# Designing a minibinder for a DUF3830 family protein

The target is a DUF3830 family protein from Hyphomicrobiales.

Target sequence: MSKKTLKMSWPAFDASIRIEVYDDKAPTVAGKIWDALPFKTIQSHALITGPMLLATAPVLTLARENLKLYTDVQPGECLYGAGSQNLIICYGGLTEPEGAGIWGKVYPEDLDTLVKVGHKAWANLIAPYGNDELNPLSKRNILVVCERA

Starting minibinder: SDEYLERARAAFARFIELAELAAALDDDSDPGARFSVGTRAENARRALVTYLLNADEEDQPRVADQVRELLDRLVDEYDNEQIEDFRDDVNELF

This is the structural model for those sequences.
């Protein structure tokens, strides 16, 4: 078990998850994320790749550590997209022929919460304007709080 | 921190450059290029917002005011949807 845990929270959704930080498997990426904590960011979502949460981190690195193909990534695994400074969390099957480094994994106990957050972030991204009941935050910035647990 | 503010300034400059480039591209003749440049502009915007959100709390109101003032001028100058959207983001978040 990792000794380092990152808590990620969405106040607008009243939700939080815990992420095991892989400081030995991805020491550069995980280390930079850990050193930047606590930080805030805005939640987005992938349009094409699949059930993939995207949020920008105040972290810059070109390190490529603990690489996986997207098709091998498991729900709850956390990736870093260097070109966009994205913290990426997979919550289902991904389909693009791409790869990225895994820097952490969402606690298994928090996977149901992760999926619910993913669906809400997706709905916020694509829901039509007149569907306020399903997505009252449509076109709103969704705050994410990241901190050491 | 001062580092976050310096990175925010760089991201702001890059966002404006890319948003204007995306607006200048003809969507019918090269929709892939317009999409790619627009995506890079959005990445710069998100980086900028992220660095501002994490700047020292005492600096955020002053920096946000400076960004709003500049954006008001740029919105009038360029008639650019991405720049207008960013002004809305700043008003919402700060």
């Amino acid at each position: 078990m990792s000794k380092k845990t990152l808590k990620m929270s969405w106040p607008a959704f009243d939700a939080s998850i815990r992420i095991e930080v892989y400081d030995d498997k991805a020491p550069t990426v995980a280390g930079k994320i850990w050193d930047a904590l606590p930080f805030k960011t805005i939640q987005s979502h992938a349009l094409i790749t699949g059930p993939m949460l995207l949020a920008t981190a105040p972290v810059l690195t070109l390190a490529r550590e603990n690489l996986k193909l997207y098709t091998d990534v498991q729900p709850g695994e956390c990736l870093y997209g260097a070109g966009s400074q994205n913290l990426i969390i997979c919550y289902g099957g991904l389909t693009e022929p791409e790869g990225a480094g895994i820097w952490g994994k969402v606690y298994p106990e928090d996977l149901d919460t992760l999926v619910k957050v993913g669906h809400k972030a997706w709905a916020n991204l694509i829901a039509p304007y007149g569907n306020d009941e399903l997505n009252p935050l449509s076109k709103r910035n969704i705050l994410v709080v990241c901190e050491r647990a | 921190s001062d580092e976050y503010l310096e990175r925010a300034r760089a991201a702001f400059a890059r966002f404006i450059e890319l948003a204007e480039l995306a607006a200048a591209l003809d969507d019918d003749s090269d929709p892939g290029a317009r999409f790619s440049v627009g995506t890079r502009a959005e990445n710069a915007r998100r980086a900028l917002v992220t660095y501002l959100l994490n700047a020292d709390e005492e600096d955020q109101p002053r920096v946000a005011d400076q960004v709003r003032e500049l954006l008001d001028r740029l919105v009038d100058e360029y008639d650019n949807e991405q720049i207008e959207d960013f002004r809305d983001d700043v008003n919402e978040l700060f």

Every structure and change in binding described here is predicted, not measured.

## Helix 2 and its neighbours

Q: Do the binder substitutions Asn54 to Gln and Glu92 to Asp favour binding or disfavour it?

A: They disfavour it in the prediction, so the starting design remains the incumbent, the best so far. Gln54, on helix 2, keeps the contact with target Phe39 and the hydrogen bond to target Lys40's backbone, and also reaches target Pro58. The shorter Asp92, on helix 4, still hydrogen-bonds to target Asn141 but stops packing against it. This design alone cannot separate their effects.

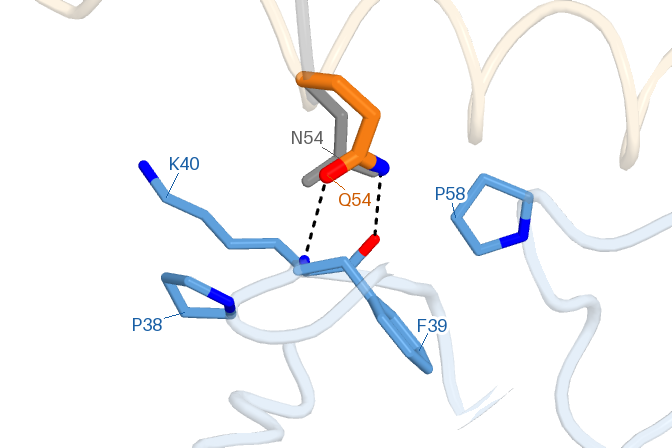
Asn54 to Gln, with the old side chain gray, the new one orange, and target Pro38, Phe39, Lys40 and Pro58 blue. In every panel, a dashed line is a polar contact in that particular model; only those that persist from model to model count as bonds in the text.

Q: In the model, do Arg46 to Gln and Tyr51 to Leu tighten or loosen the complex?

A: They loosen the modelled complex. Gln46 gives up arginine's hydrogen bond to target Ser44. Tyr51 rests on target Pro58 and hydrogen-bonds to target Gln85, whereas leucine, lacking both ring and hydroxyl, does neither. Either helix 2 loss could matter.

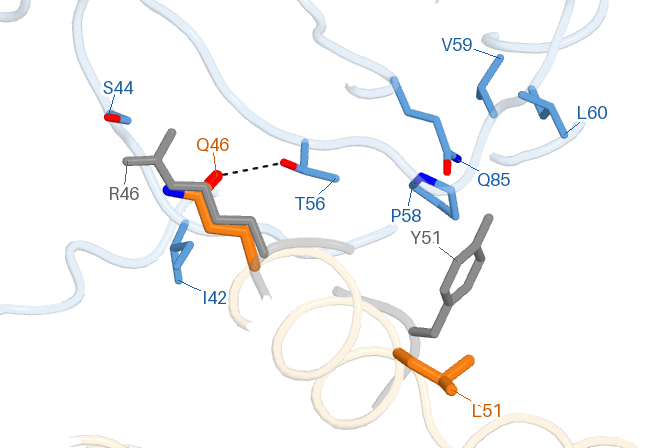
Arg46 to Gln and Tyr51 to Leu, with target Ser44, Thr56, Pro58 and Gln85.

Q: With Thr50 to Trp and Leu93 to Phe, is binding tightened or loosened?

A: Greatly loosened, the prediction says. In the incumbent, Thr50 hydrogen-bonds to target Thr41 and nestles against target Thr56, Ala57 and Pro58, while Leu93 on helix 4 touches target Ile42 and Asn141. The larger rings may not fit, but the variant cannot be placed reliably enough to tell.

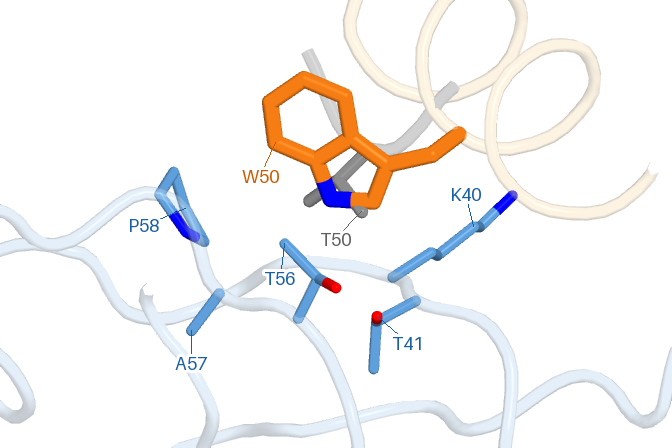
Thr50 to Trp, with target Thr41, Thr56, Ala57 and Pro58.

Q: What is the predicted binding consequence of Ala47 to Leu with Asp89 to Thr?

A: Improvement. Both enter the incumbent. On helix 2, Ala47 only grazes target Thr56 and Gln85, while leucine packs against both, plausibly filling a gap. On helix 4, Thr89 loses aspartate's hydrogen bond to target Asn141, and binder Asp85 gains contact with target Tyr129. Neither substitution can take sole credit.

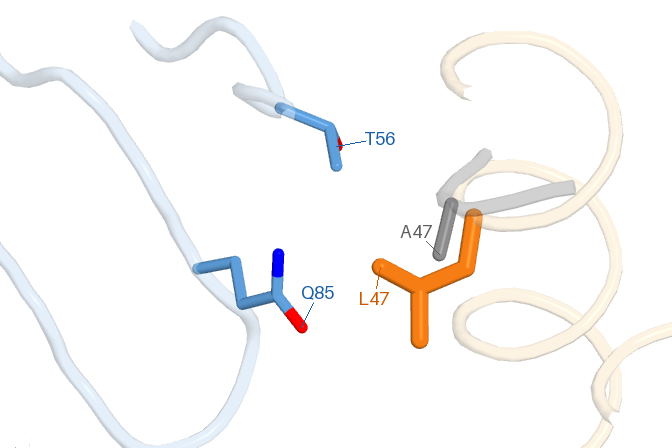
Ala47 to Leu, with target Thr56 and Gln85.

## Along helix 4

Q: Briefly, what does Gln82 to Phe do to predicted binding?

A: Impairs it. Neither side chain holds a lasting contact with the target, and binder Glu92 even gains a hydrogen bond to target Asn141's backbone. The contacts do not explain the decline.

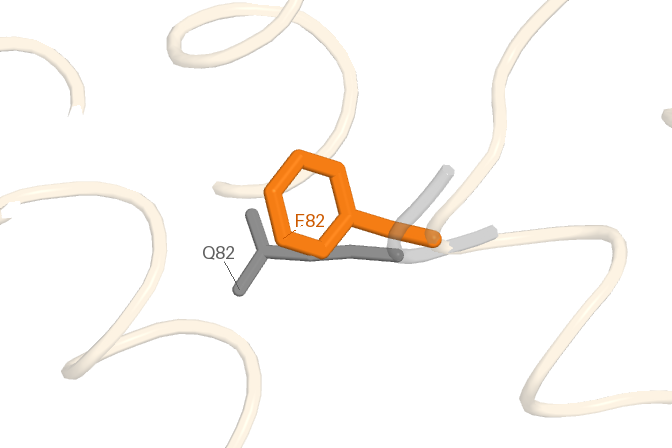
Gln82 to Phe, with no target residue near enough to draw.

Q: Would Glu92 to Asp alone make a stronger or weaker candidate?

A: Neither; it is predicted to be about equivalent, so Glu92 stays. Aspartate preserves the hydrogen bond to target Asn141, and the lost packing seems dispensable. That points to Gln54 as the likelier liability in the first design, although the background differs.

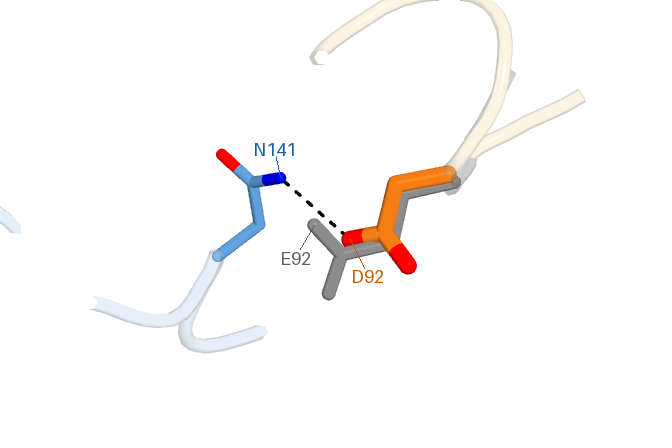
Glu92 to Asp, with target Asn141.

## Helix 2 around target Thr56

Q: Does Arg46 to Asn favour binding or disfavour it?

A: It favours predicted binding and joins the incumbent. Arginine's hydrogen bond to target Ser44 goes, but Asn46 packs against target Thr56 and hydrogen-bonds to it through its own backbone. Binder Asn43 now engages target Ser84, and binder Phe35 meets target Ile48. The compact side chain may let the helix settle closer.

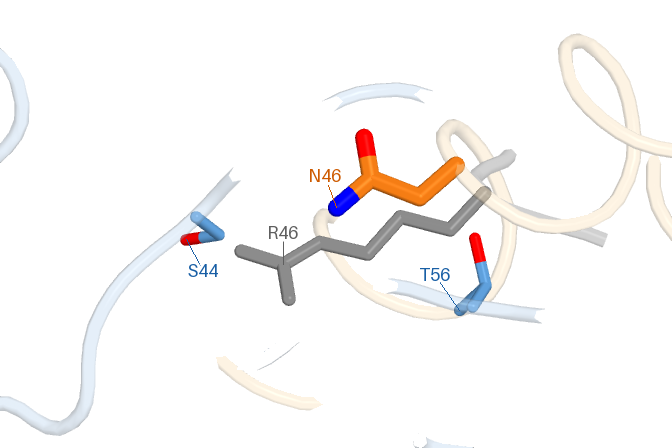
Arg46 to Asn, with target Ser44 and Thr56.

Q: Does Thr39 to Ser tighten or loosen the modelled complex?

A: Neither, so Thr39 stays. This helix 2 position has no persistent target contact with either residue, which probably makes threonine's extra methyl group unimportant.

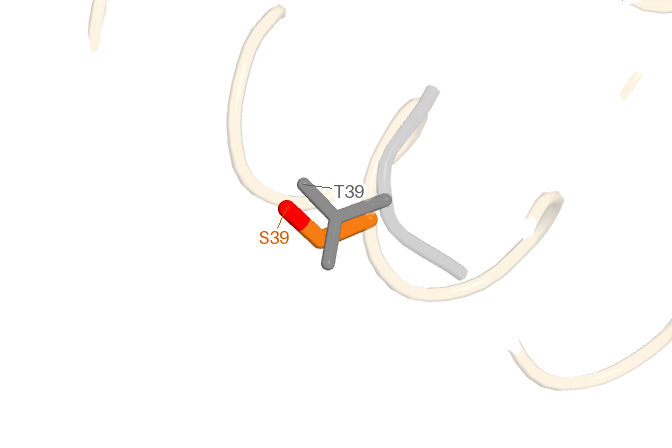
Thr39 to Ser, with no target residue close enough to show.

Q: With Gly38 to Ala and Asn46 to Phe, is binding tightened or loosened?

A: Loosened, by the look of the prediction. Position 38 stays out of contact either way. Phe46 merely brushes target Ile42 and Thr56, losing the backbone hydrogen bond, and binder Phe35, Asn43 and Val49 lose contacts too. The ring may push the helix away, though Ala38 could contribute.

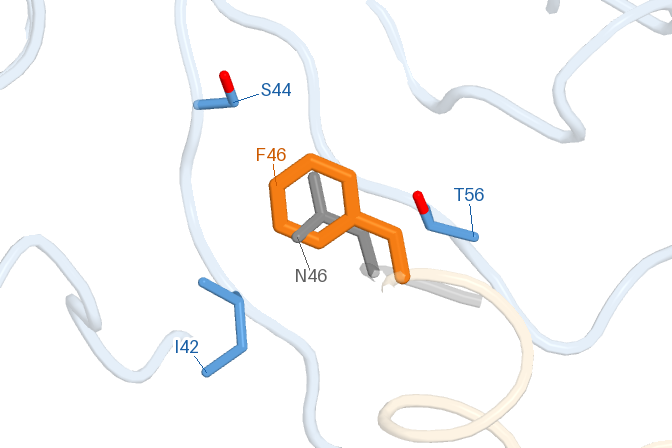
Asn46 to Phe, with target Ile42, Ser44 and Thr56.

Q: What follows for predicted binding from Asn43 to His with Tyr51 to Met?

A: Decline, and a large one. His43 still touches target Ser84 but loses the hydrogen bond to its backbone. Met51 abandons target Pro58 and Gln85, and binder Asn46 lets go of target Thr56. Both designs lacking Tyr51 suffer, suggesting its ring and hydroxyl matter, though neither isolates it.

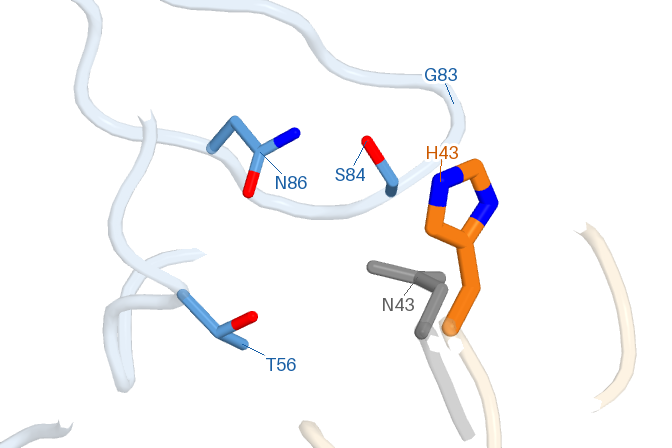
Asn43 to His, with target Thr56, Gly83, Ser84 and Asn86.

## Around target Phe39, Tyr129 and Asn141

Q: Briefly, how do Asn54 to Leu and Asp85 to Tyr affect predicted binding?

A: They impair it severely. Leucine's side chain cannot replace asparagine's hydrogen bond to target Lys40's backbone, and tyrosine adds bulk where Asp85 meets target Tyr129. Either might be responsible, but the model finds no trustworthy bound arrangement to inspect.

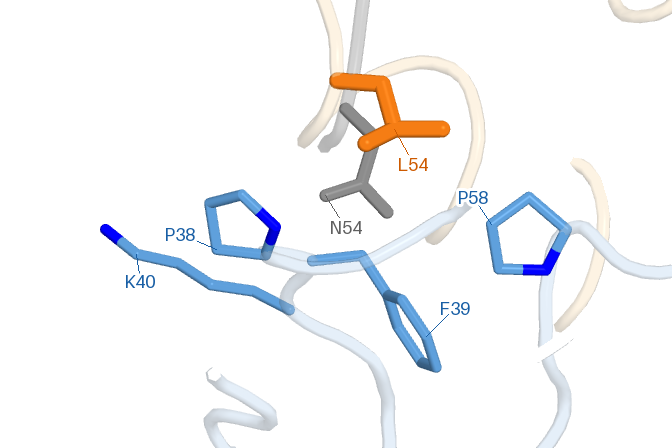
Asn54 to Leu, with target Pro38, Phe39, Lys40 and Pro58.

Q: Would Glu81 to Tyr make a stronger or weaker candidate?

A: Neither; predicted binding is similar, and Glu81 stays. Both side chains lean on target Tyr129 from helix 4, so an aromatic partner apparently adds little here.

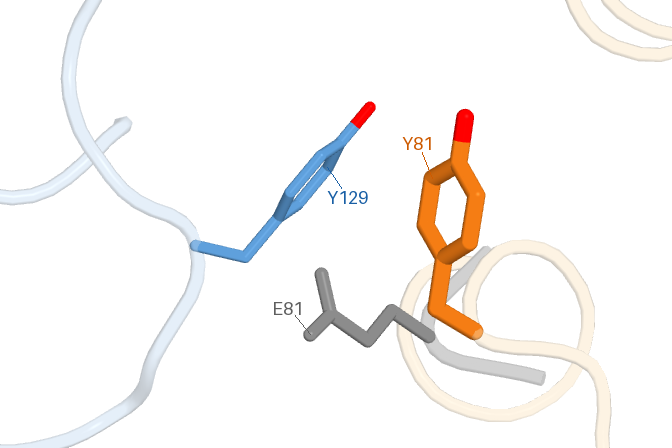
Glu81 to Tyr, with target Tyr129.

Q: Does Leu93 to Lys favour binding or disfavour it?

A: It disfavours it, as computed. Near the end of helix 4, lysine stays against target Asn141 and adds a hydrogen bond to its backbone, but loses leucine's contact with target Ile42. The polar gain seemingly fails to repay the hydrophobic loss.

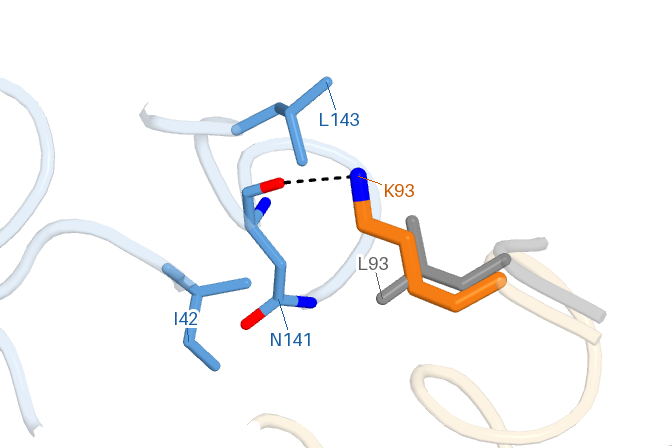
Leu93 to Lys, with target Ile42, Asn141 and Leu143.

## Facing target Leu60 and Thr56

Q: In the model, does Arg7 to Gly tighten or loosen the complex?

A: It tightens the modelled complex, and Gly7 enters the incumbent. Helix 1 loses arginine's contact with target Leu60. Elsewhere, binder Asn43 gains a hydrogen bond to target Asn86 and binder Thr50 packs against target Thr41, while binder Leu53 and Leu93 shed some packing. Removing the long side chain may let helix 2 seat better.

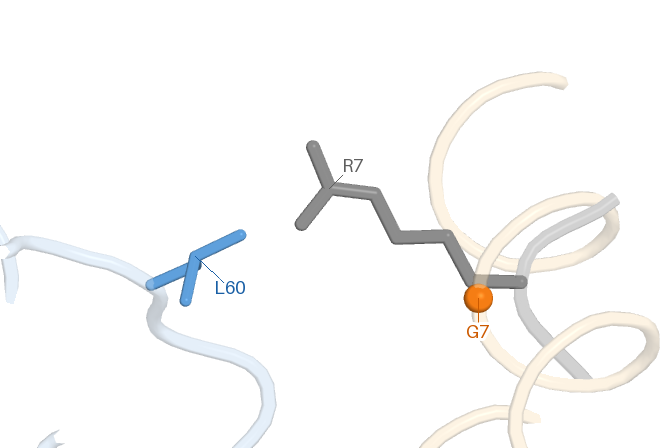
Arg7 to Gly, with target Leu60.

Q: With Leu47 to Ile, is binding tightened or loosened?

A: Loosened, according to the prediction. Isoleucine still meets target Thr56 and Gln85, but the binder shifts. Despite some added packing, binder Asn43, Arg45 and Asn46 lose hydrogen bonds to target Asn86, Asn141 and Thr56, respectively. Branching nearer the backbone probably alters how the helix sits.

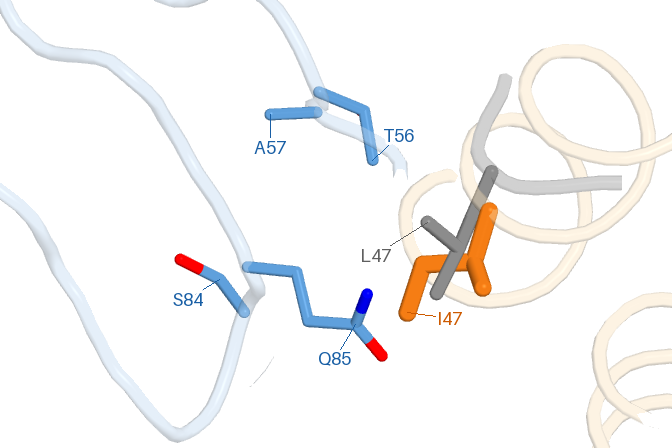
Leu47 to Ile, with target Thr56, Ala57, Ser84 and Gln85.

Q: What is the predicted binding consequence of Asn46 to Gln?

A: Decline. Gln46 keeps its backbone hydrogen bond to target Thr56 but no longer packs against that residue or target Ile42. Binder Asn43 and Arg45 also lose hydrogen bonds. Since the amide group is unchanged, the extra methylene is the likely problem.

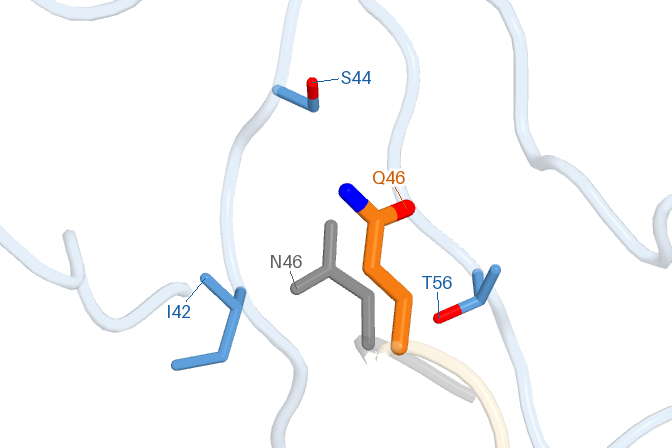
Asn46 to Gln, with target Ile42, Ser44 and Thr56.

## The whole interface

The best design carries Arg7 to Gly, Arg46 to Asn, Ala47 to Leu and Asp89 to Thr. It is predicted to bind far better than the start, with a confidently modelled interface.

Final minibinder: SDEYLEGARAAFARFIELAELAAALDDDSDPGARFSVGTRAENARNLLVTYLLNADEEDQPRVADQVRELLDRLVDEYDNEQIEDFRDTVNELF

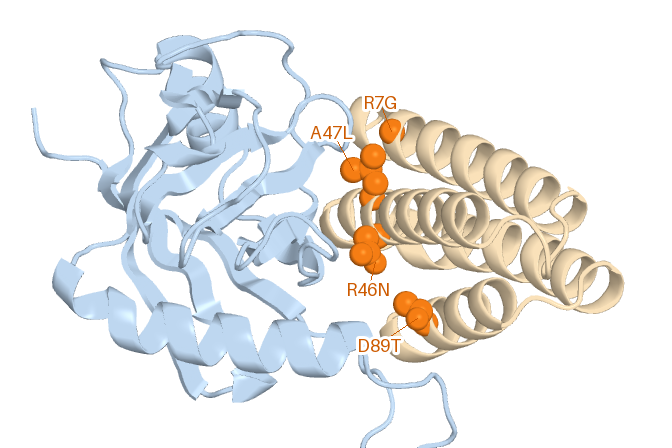
The final complex, with the target pale blue, the binder pale orange and side chains that differ from the start as orange spheres.

The predictions favour a closely fitted helix 2. Beside target Thr56, they prefer compact Asn46 to arginine or glutamine, and Leu47 to isoleucine. They also support keeping side chains that both pack and hydrogen-bond: Asn43 at target Ser84 and Asn86, small Thr50 at target Thr41 and Thr56, aromatic Tyr51 at target Pro58 and Gln85, and Asn54 at target Phe39 and Lys40. The evidence for that group comes from paired substitutions, so it is less certain.

On the binder's flanks, the predictions favour glycine over arginine at position 7 and hydrophobic leucine over lysine at 93, while positions 39, 81 and 92 tolerate the alternatives tried. They argue against phenylalanine at 82 and, more tentatively, against bulky rings at 46 and 50, where this target appears to want small polar side chains.